Biochemist: The target is an MmcQ/YjbR family DNA-binding protein from Bacteroidota, possibly one domain of it: MTYEAFKLHALRLPHAWPDFPFNSHTLAVKVGAKVFALTDSLTFDFINLKCKPETSLVLQAKYEGIKPAFHMNKKHWISVYINAGISDALIVSLMQDSYSLVYSTIPKKDISGLQQDSRTLKI

The starting nanobody, numbered sequentially along its chain, is: QVQLVESGGGLVQAEGSLRLSCLVSGDVSDILSMGWYRQAPGKQREFVARILDDGFTDYADSVRGRFTISKDNSKKTLYLQMGSLQPEDTAVYYCRLYSLRSYWGQGTQVTVSS

Backbone model:
Amino acid sequence: MTYEAFKLHALRLPHAWPDFPFNSHTLAVKVGAKVFALTDSLTFDFINLKCKPETSLVLQAKYEGIKPAFHMNKKHWISVYINAGISDALIVSLMQDSYSLVYSTIPKKDISGLQQDSRTLKI
Amino acid sequence: QVQLVESGGGLVQAEGSLRLSCLVSGDVSDILSMGWYRQAPGKQREFVARILDDGFTDYADSVRGRFTISKDNSKKTLYLQMGSLQPEDTAVYYCRLYSLRSYWGQGTQVTVSS
Repeated sequence: MTYEAFKLHALRLPHAWPDFPFNSHTLAVKVGAKVFALTDSLTFDFINLKCKPETSLVLQAKYEGIKPAFHMNKKHWISVYINAGISDALIVSLMQDSYSLVYSTIPKKDISGLQQDSRTLKI
Repeated sequence: QVQLVESGGGLVQAEGSLRLSCLVSGDVSDILSMGWYRQAPGKQREFVARILDDGFTDYADSVRGRFTISKDNSKKTLYLQMGSLQPEDTAVYYCRLYSLRSYWGQGTQVTVSS
């Protein structure tokens, strides 16, 4: 999977929008005010995705390229390594699952992300 | 400086049509998404339509089939073709652009009379 393909797959999800919350190369794809996919656009070594804890354990046991996320809640987030023999179809499926988990936590009035503020509040 | 300038709003009778334009001026790289939002008096701003860099389009249910979003990259312009307009479509229409930063236009008024 390329970085460009990842961006397009993630952004096509309903109400998904891109944010660069920390710097110019850390892409956070959001729905409402919440992140469902996080990656570094310069390296694109792995994608951080939300995952149910039980599913995360199964995936980590099955795939060497799936690990607990480093800087996120390790119980609910995984890192999916791009060059570790994981199919594009599985990566897309895991992105869709992450989106669905995050989407379910967002009140309908907040789904568009318009109340949460944009990068115009940051450099 | 990046600026988004909407035009093409105005007064139109019900069942009429309008075409909104949004001109992107300034240097912006890596445009990820562009879209239209609207805000009617006393209501929250709401999503209308968007177009991704690869041409994928998405619409609010209330406008699907009546509105068409498009872009012309050579003219740096986003369009919204609005057909079968109803009084409920009366709002200020805003252009939005996502790149490293997000940008809003100033808005253009659309008024649909019955």

Structural biologist: Every structure and outcome here comes from computational prediction, not from an assay.

Biochemist: What does changing the nanobody's aspartate 53 to glutamate and phenylalanine 56 to tryptophan do to predicted affinity?

Structural biologist: It raises it, making this design the template. In CDR2, Asp53 has no steady contact, whereas the longer Glu53 forms a salt bridge with target Lys7, despite the like-charged Glu4 nearby. Trp56 packs against target Arg12, as phenylalanine does. Elsewhere, binder Leu32 gains contact with target Leu11, while binder Arg50 loses a hydrogen bond to Arg12's backbone. Either edit could supply the gain.

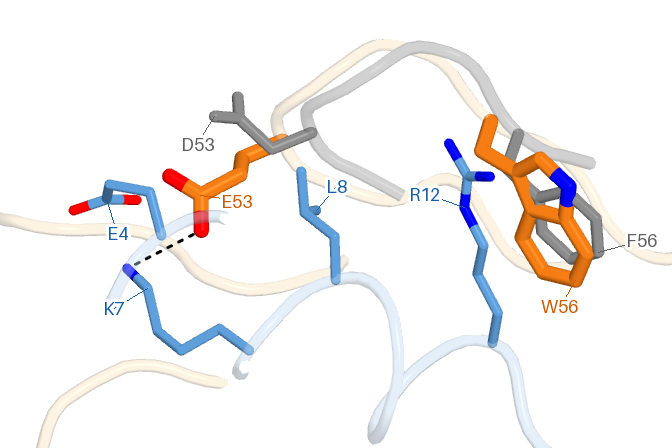
Glu53 and Trp56 near target Glu4, Lys7 and Arg12, with old side chains gray, new ones orange and target residues blue. Each close-up shows one of several predicted models, with close polar atoms joined by dashes; the text follows the consensus of the predictions, so the two can differ.

Biochemist: True or false: arginine 50 to tyrosine with leucine 100 to methionine would outperform the template.

Structural biologist: False, it is predicted to underperform badly, with no reliable docking. In the template, CDR2's Arg50 hydrogen-bonds to the backbone of target Leu11, Leu13 and Ala16, and CDR3's Leu100 rests against target Phe20 and Ser24. Tyrosine probably cannot replace arginine's several hydrogen-bond donors.

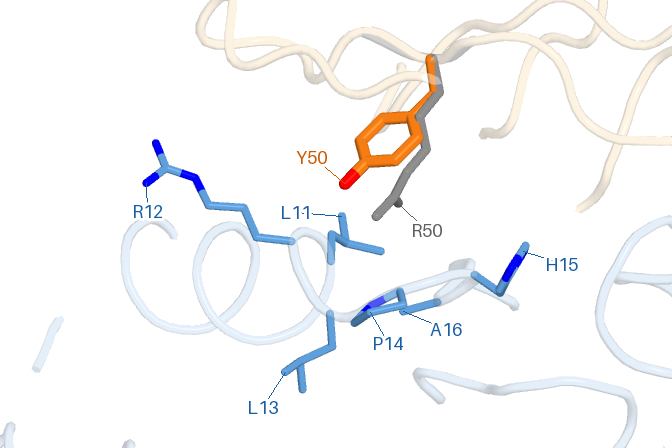
Tyr50, overlaid on the template's pose, near target Leu11, Leu13 and Ala16.

Biochemist: Would ordering serine 33 to isoleucine, arginine 50 to leucine and leucine 52 to glutamate give me a better binder?

Structural biologist: No, a far worse one by prediction, with no dependable pose. Ser33 in CDR1 only grazes target Pro18. The likelier costs are in CDR2: a leucine side chain at 50 cannot hydrogen-bond, and glutamate puts charge where Leu52 packs against target Leu11 and Arg12.

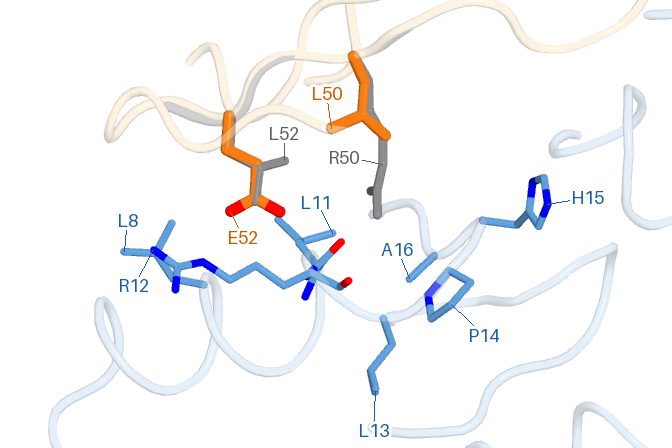
Leu50 and Glu52, superimposed on the template's pose, beside target Leu11 through Ala16.

Biochemist: How do glutamate 53 to aspartate and serine 99 to leucine affect predicted affinity?

Structural biologist: They reduce it sharply, and the placement becomes uncertain. The shorter aspartate probably misses target Lys7, but the starting design docks with it. That casts suspicion on the bulkier Leu99 in CDR3, where serine just brushes target Phe20.

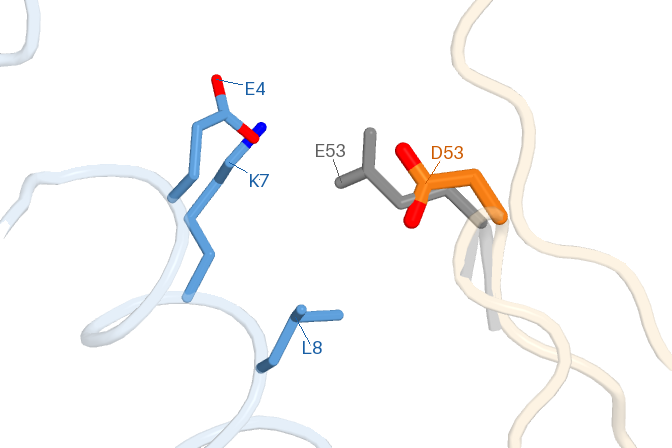
Asp53, overlaid on the template's pose, near target Glu4 and Lys7.

Biochemist: True or false: glutamate 53 to proline with tyrosine 98 to serine would beat the template.

Structural biologist: False, it falls far behind in the prediction, without a trustworthy pose. Proline cannot form the salt bridge to target Lys7, and serine lacks the ring that CDR3's Tyr98 lays against target Trp17 and Pro18. Either loss could matter.

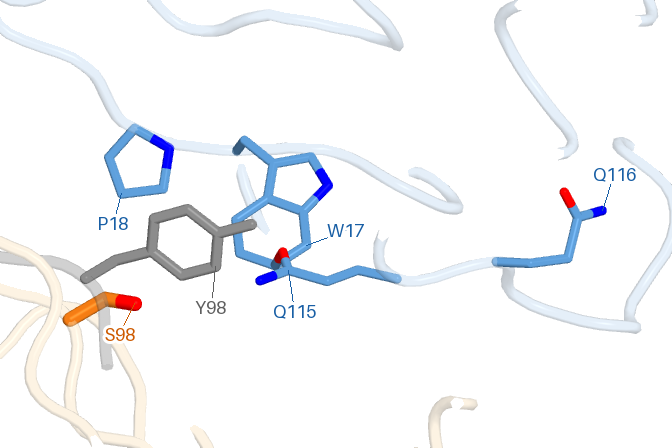
Ser98 beside target Trp17 and Pro18.

Biochemist: Would arginine 50 to valine, leucine 52 to tyrosine and tyrosine 98 to isoleucine give a better binder?

Structural biologist: No, a much worse one is expected, and no convincing complex emerges. Arg50's hydrogen-bonding group and the ring at 98 both disappear, while Tyr52 may crowd the target helix around Leu11. Their effects cannot be separated.

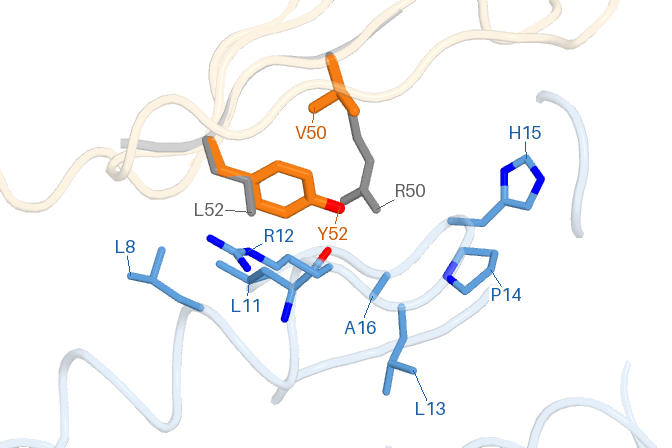
Val50 and Tyr52, laid onto the template's pose, near target Leu11 through Ala16.

Biochemist: What happens to affinity with leucine 52 to phenylalanine and glutamate 53 to asparagine?

Structural biologist: Predicted affinity drops steeply, and the docking is unreliable. Neutral asparagine gives up the charge pairing with target Lys7, and a rigid ring may fit poorly where Leu52 meets target Leu11 and Arg12.

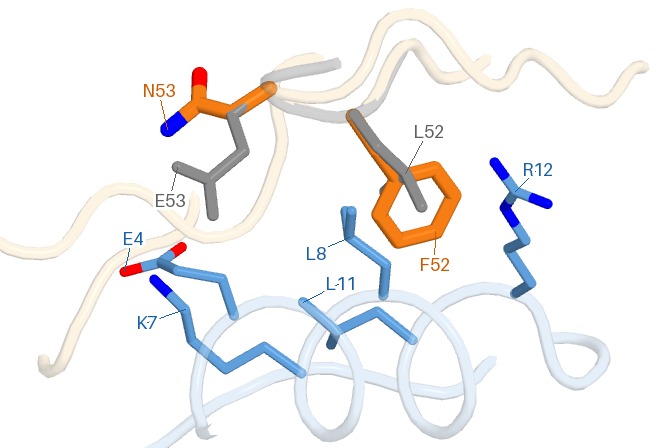
Phe52 and Asn53, overlaid on the template's pose, near target Lys7, Leu11 and Arg12.

Biochemist: True or false: serine 33 to arginine, arginine 50 to tryptophan and glutamate 53 to tyrosine would outperform the template.

Structural biologist: False, the design is predicted to do far worse, with no credible pose. Rings replace the side chains that bond to the target's backbone and Lys7, and a new arginine at 33 apparently cannot compensate.

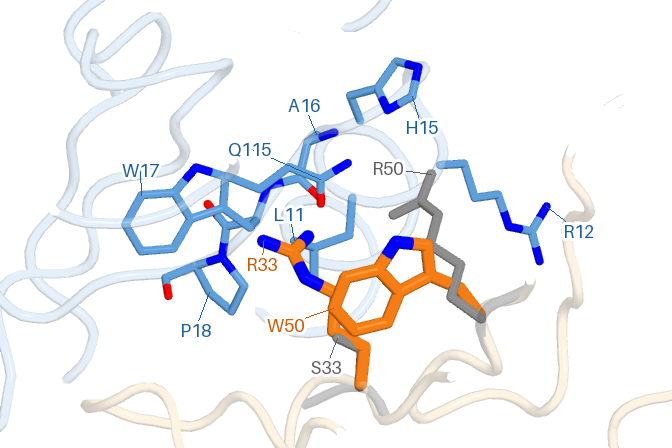
Trp50 and Arg33, superimposed on the template's pose, near target Leu11, Ala16 and Pro18.

Biochemist: Would ordering leucine 32 to methionine with tyrosine 98 to histidine give me a better binder?

Structural biologist: Yes, a better predicted binder, which becomes the template. In CDR1, Met32 keeps leucine's contacts with target Pro18 and Phe20 but trades Leu11 for Lys7. His98 meets target Trp17 and Pro18 just as tyrosine does. Methionine's flexibility may help, though these similar contacts leave the gain largely unexplained.

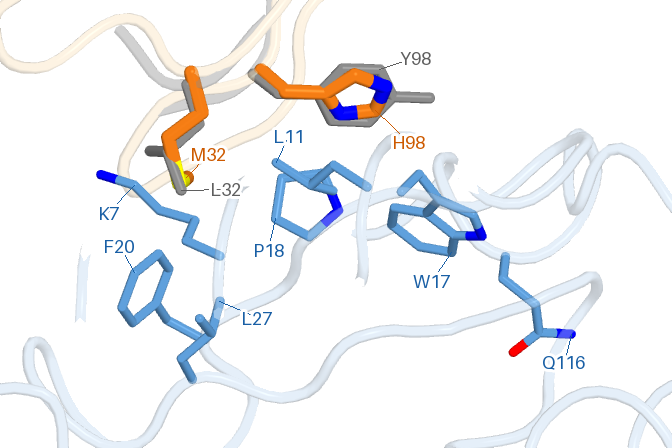
Met32 and His98 with target Lys7, Trp17, Pro18 and Phe20.

Biochemist: What do leucine 52 to isoleucine and tryptophan 56 to aspartate do to predicted affinity?

Structural biologist: They lower it greatly, leaving the pose unresolved. In this template, Leu52 nestles against target Leu8, Leu11 and Arg12, a fit that isoleucine's earlier branch may spoil. Aspartate could pair with Arg12 in principle, but sacrifices tryptophan's broad packing surface.

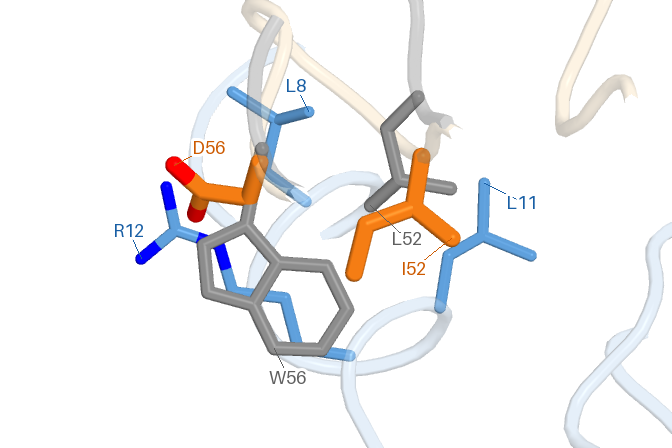
Ile52 and Asp56, laid onto the template's pose, near target Leu8, Leu11 and Arg12.

Biochemist: True or false: leucine 52 to valine, tryptophan 56 to phenylalanine and histidine 98 to tyrosine would beat the template.

Structural biologist: False, it trails far behind in the prediction, and the pose moves. Phe56 and Tyr98 keep their positions' partners, and both occur in the starting design. The shorter Val52 holds target Leu11 but loses Leu8 and Arg12, making it the main suspect.

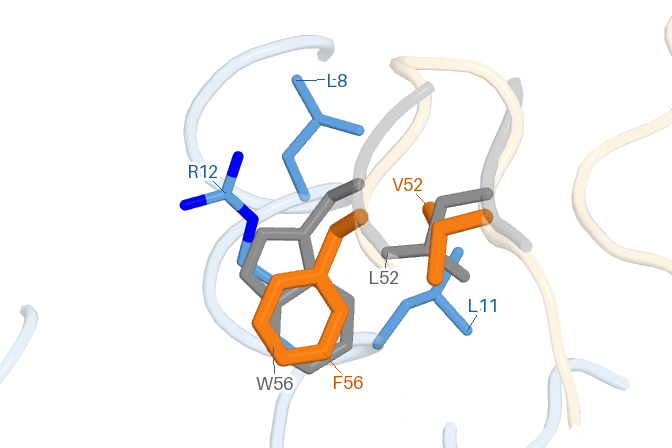
Val52 and Phe56 beside target Leu8, Leu11 and Arg12.

Biochemist: Would arginine 50 to tyrosine with arginine 96 to methionine give a better binder?

Structural biologist: No, a far weaker one by prediction, with no reliable placement. Arg96 in CDR3 only skims target Trp17 and Ser112 through Leu114. Tyr50 has now disappointed alongside two different edits, suggesting that Arg50's bonds to the target backbone matter.

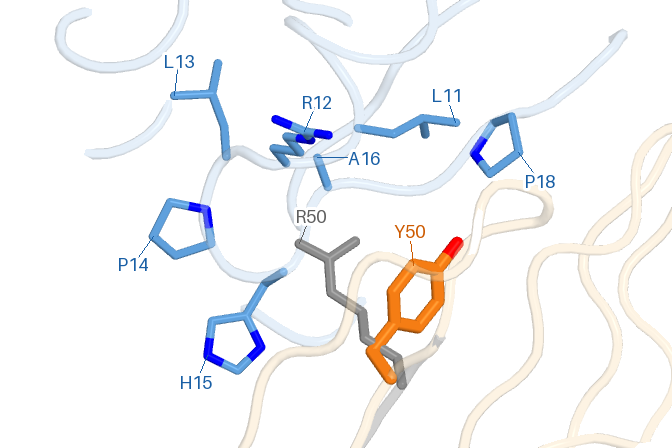
Tyr50, overlaid on the template's pose, near target Leu11 through Ala16 and Pro18.

Biochemist: How does affinity respond to arginine 50 to serine, leucine 52 to arginine and tyrosine 103 to leucine?

Structural biologist: It is predicted to fall sharply, and docking is uncertain. Tyr103 in CDR3 has no lasting target contact. Ser50 is probably too short to reach the target backbone, and Arg52 would bring positive charge toward target Arg12.

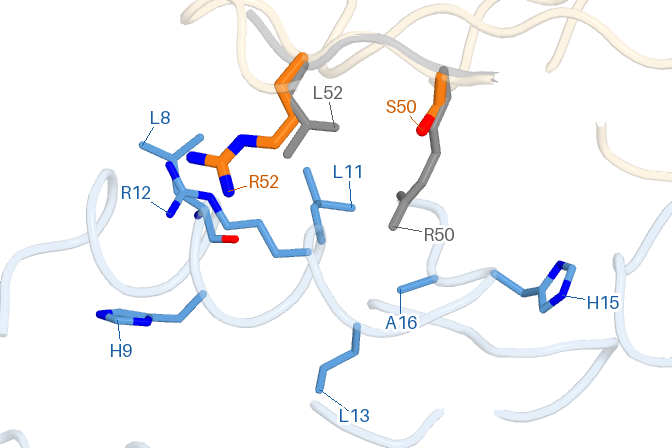
Ser50 and Arg52, superimposed on the template's pose, near target Leu11, Arg12 and Ala16.

Biochemist: True or false: arginine 96 to lysine, histidine 98 to phenylalanine and serine 102 to alanine would outperform the template.

Structural biologist: False, it is expected to do much worse, and the nanobody shifts. Phe98 still meets target Trp17 and Pro18, while Lys96 and Ala102 lose their predecessors' light contacts around Trp17. Such small losses don't readily explain so large a drop.

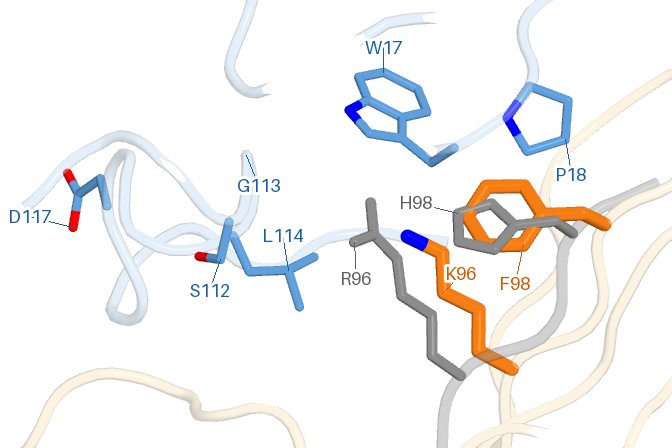
Phe98 and Lys96 near target Trp17, Pro18 and Leu114.

Biochemist: Would ordering serine 99 to leucine with serine 102 to isoleucine give me a better binder?

Structural biologist: No, the prediction is far worse, with no settled pose. Ser99 lightly touches target Phe20, and Ser102 target Trp17 and Pro18. Bulky nonpolar replacements may crowd this edge or reshape CDR3.

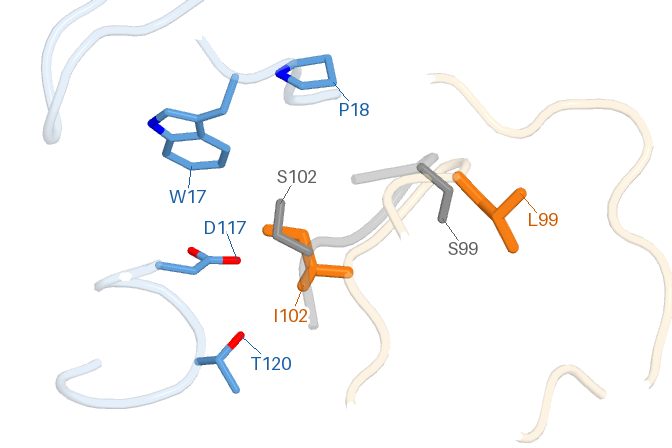
Leu99 and Ile102, laid onto the template's pose, near target Trp17 and Pro18.

Biochemist: What do serine 33 to methionine, histidine 98 to tyrosine and leucine 100 to threonine do to predicted affinity?

Structural biologist: They raise it, and all three enter the template. Where serine grazes target Pro18, Met33 packs against target Trp17, a plausible gain from sulfur meeting an aromatic ring. Tyr98 retains target Trp17 and Pro18, and Thr100 keeps Phe20 but drops Ser24. Framework Phe47 loses contact with target His15. No single edit can be credited.

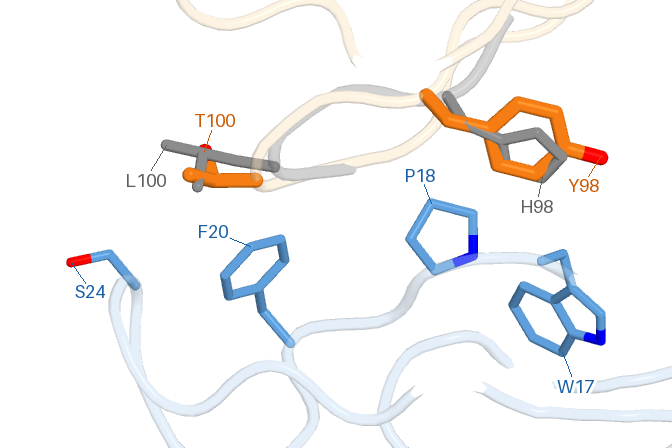
Thr100 and Tyr98 with target Trp17, Pro18, Phe20 and Ser24.

Biochemist: Which design is best overall?

Structural biologist: That one, carrying Met32, Met33, Glu53, Trp56 and Thr100, with Tyr98 restored. It has a confidently modelled interface and is predicted to bind far better than the start: QVQLVESGGGLVQAEGSLRLSCLVSGDVSDIMMMGWYRQAPGKQREFVARILEDGWTDYADSVRGRFTISKDNSKKTLYLQMGSLQPEDTAVYYCRLYSTRSYWGQGTQVTVSS

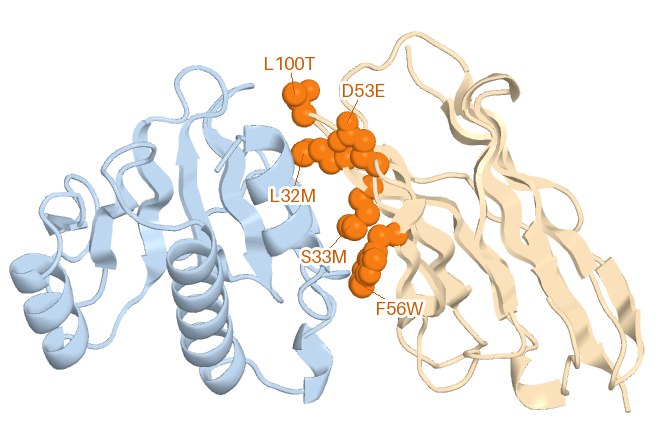
The final complex, target pale blue and binder pale orange, with side chains that differ from the start as orange spheres.

Biochemist: So what does this target want from a binder?

Structural biologist: The predictions favor a CDR2 matched to the target's first helix and following loop: Arg50 for backbone hydrogen bonds, Leu52 against Leu8, Leu11 and Arg12, Glu53 paired with Lys7, and Asp54's salt bridge plus Trp56's ring at Arg12.

For the target's Trp17, Pro18 and Phe20 patch, they favor methionines at binder positions 32 and 33, tyrosine or histidine at 98, and threonine or leucine at 100. Framework Tyr37, Arg45 and Trp104 pack around target Leu114.

They argue against replacing the binder's Arg50 or Leu52, removing Glu53's charge, or enlarging Ser99 and Ser102, though every design combines edits, so each position's role remains an inference.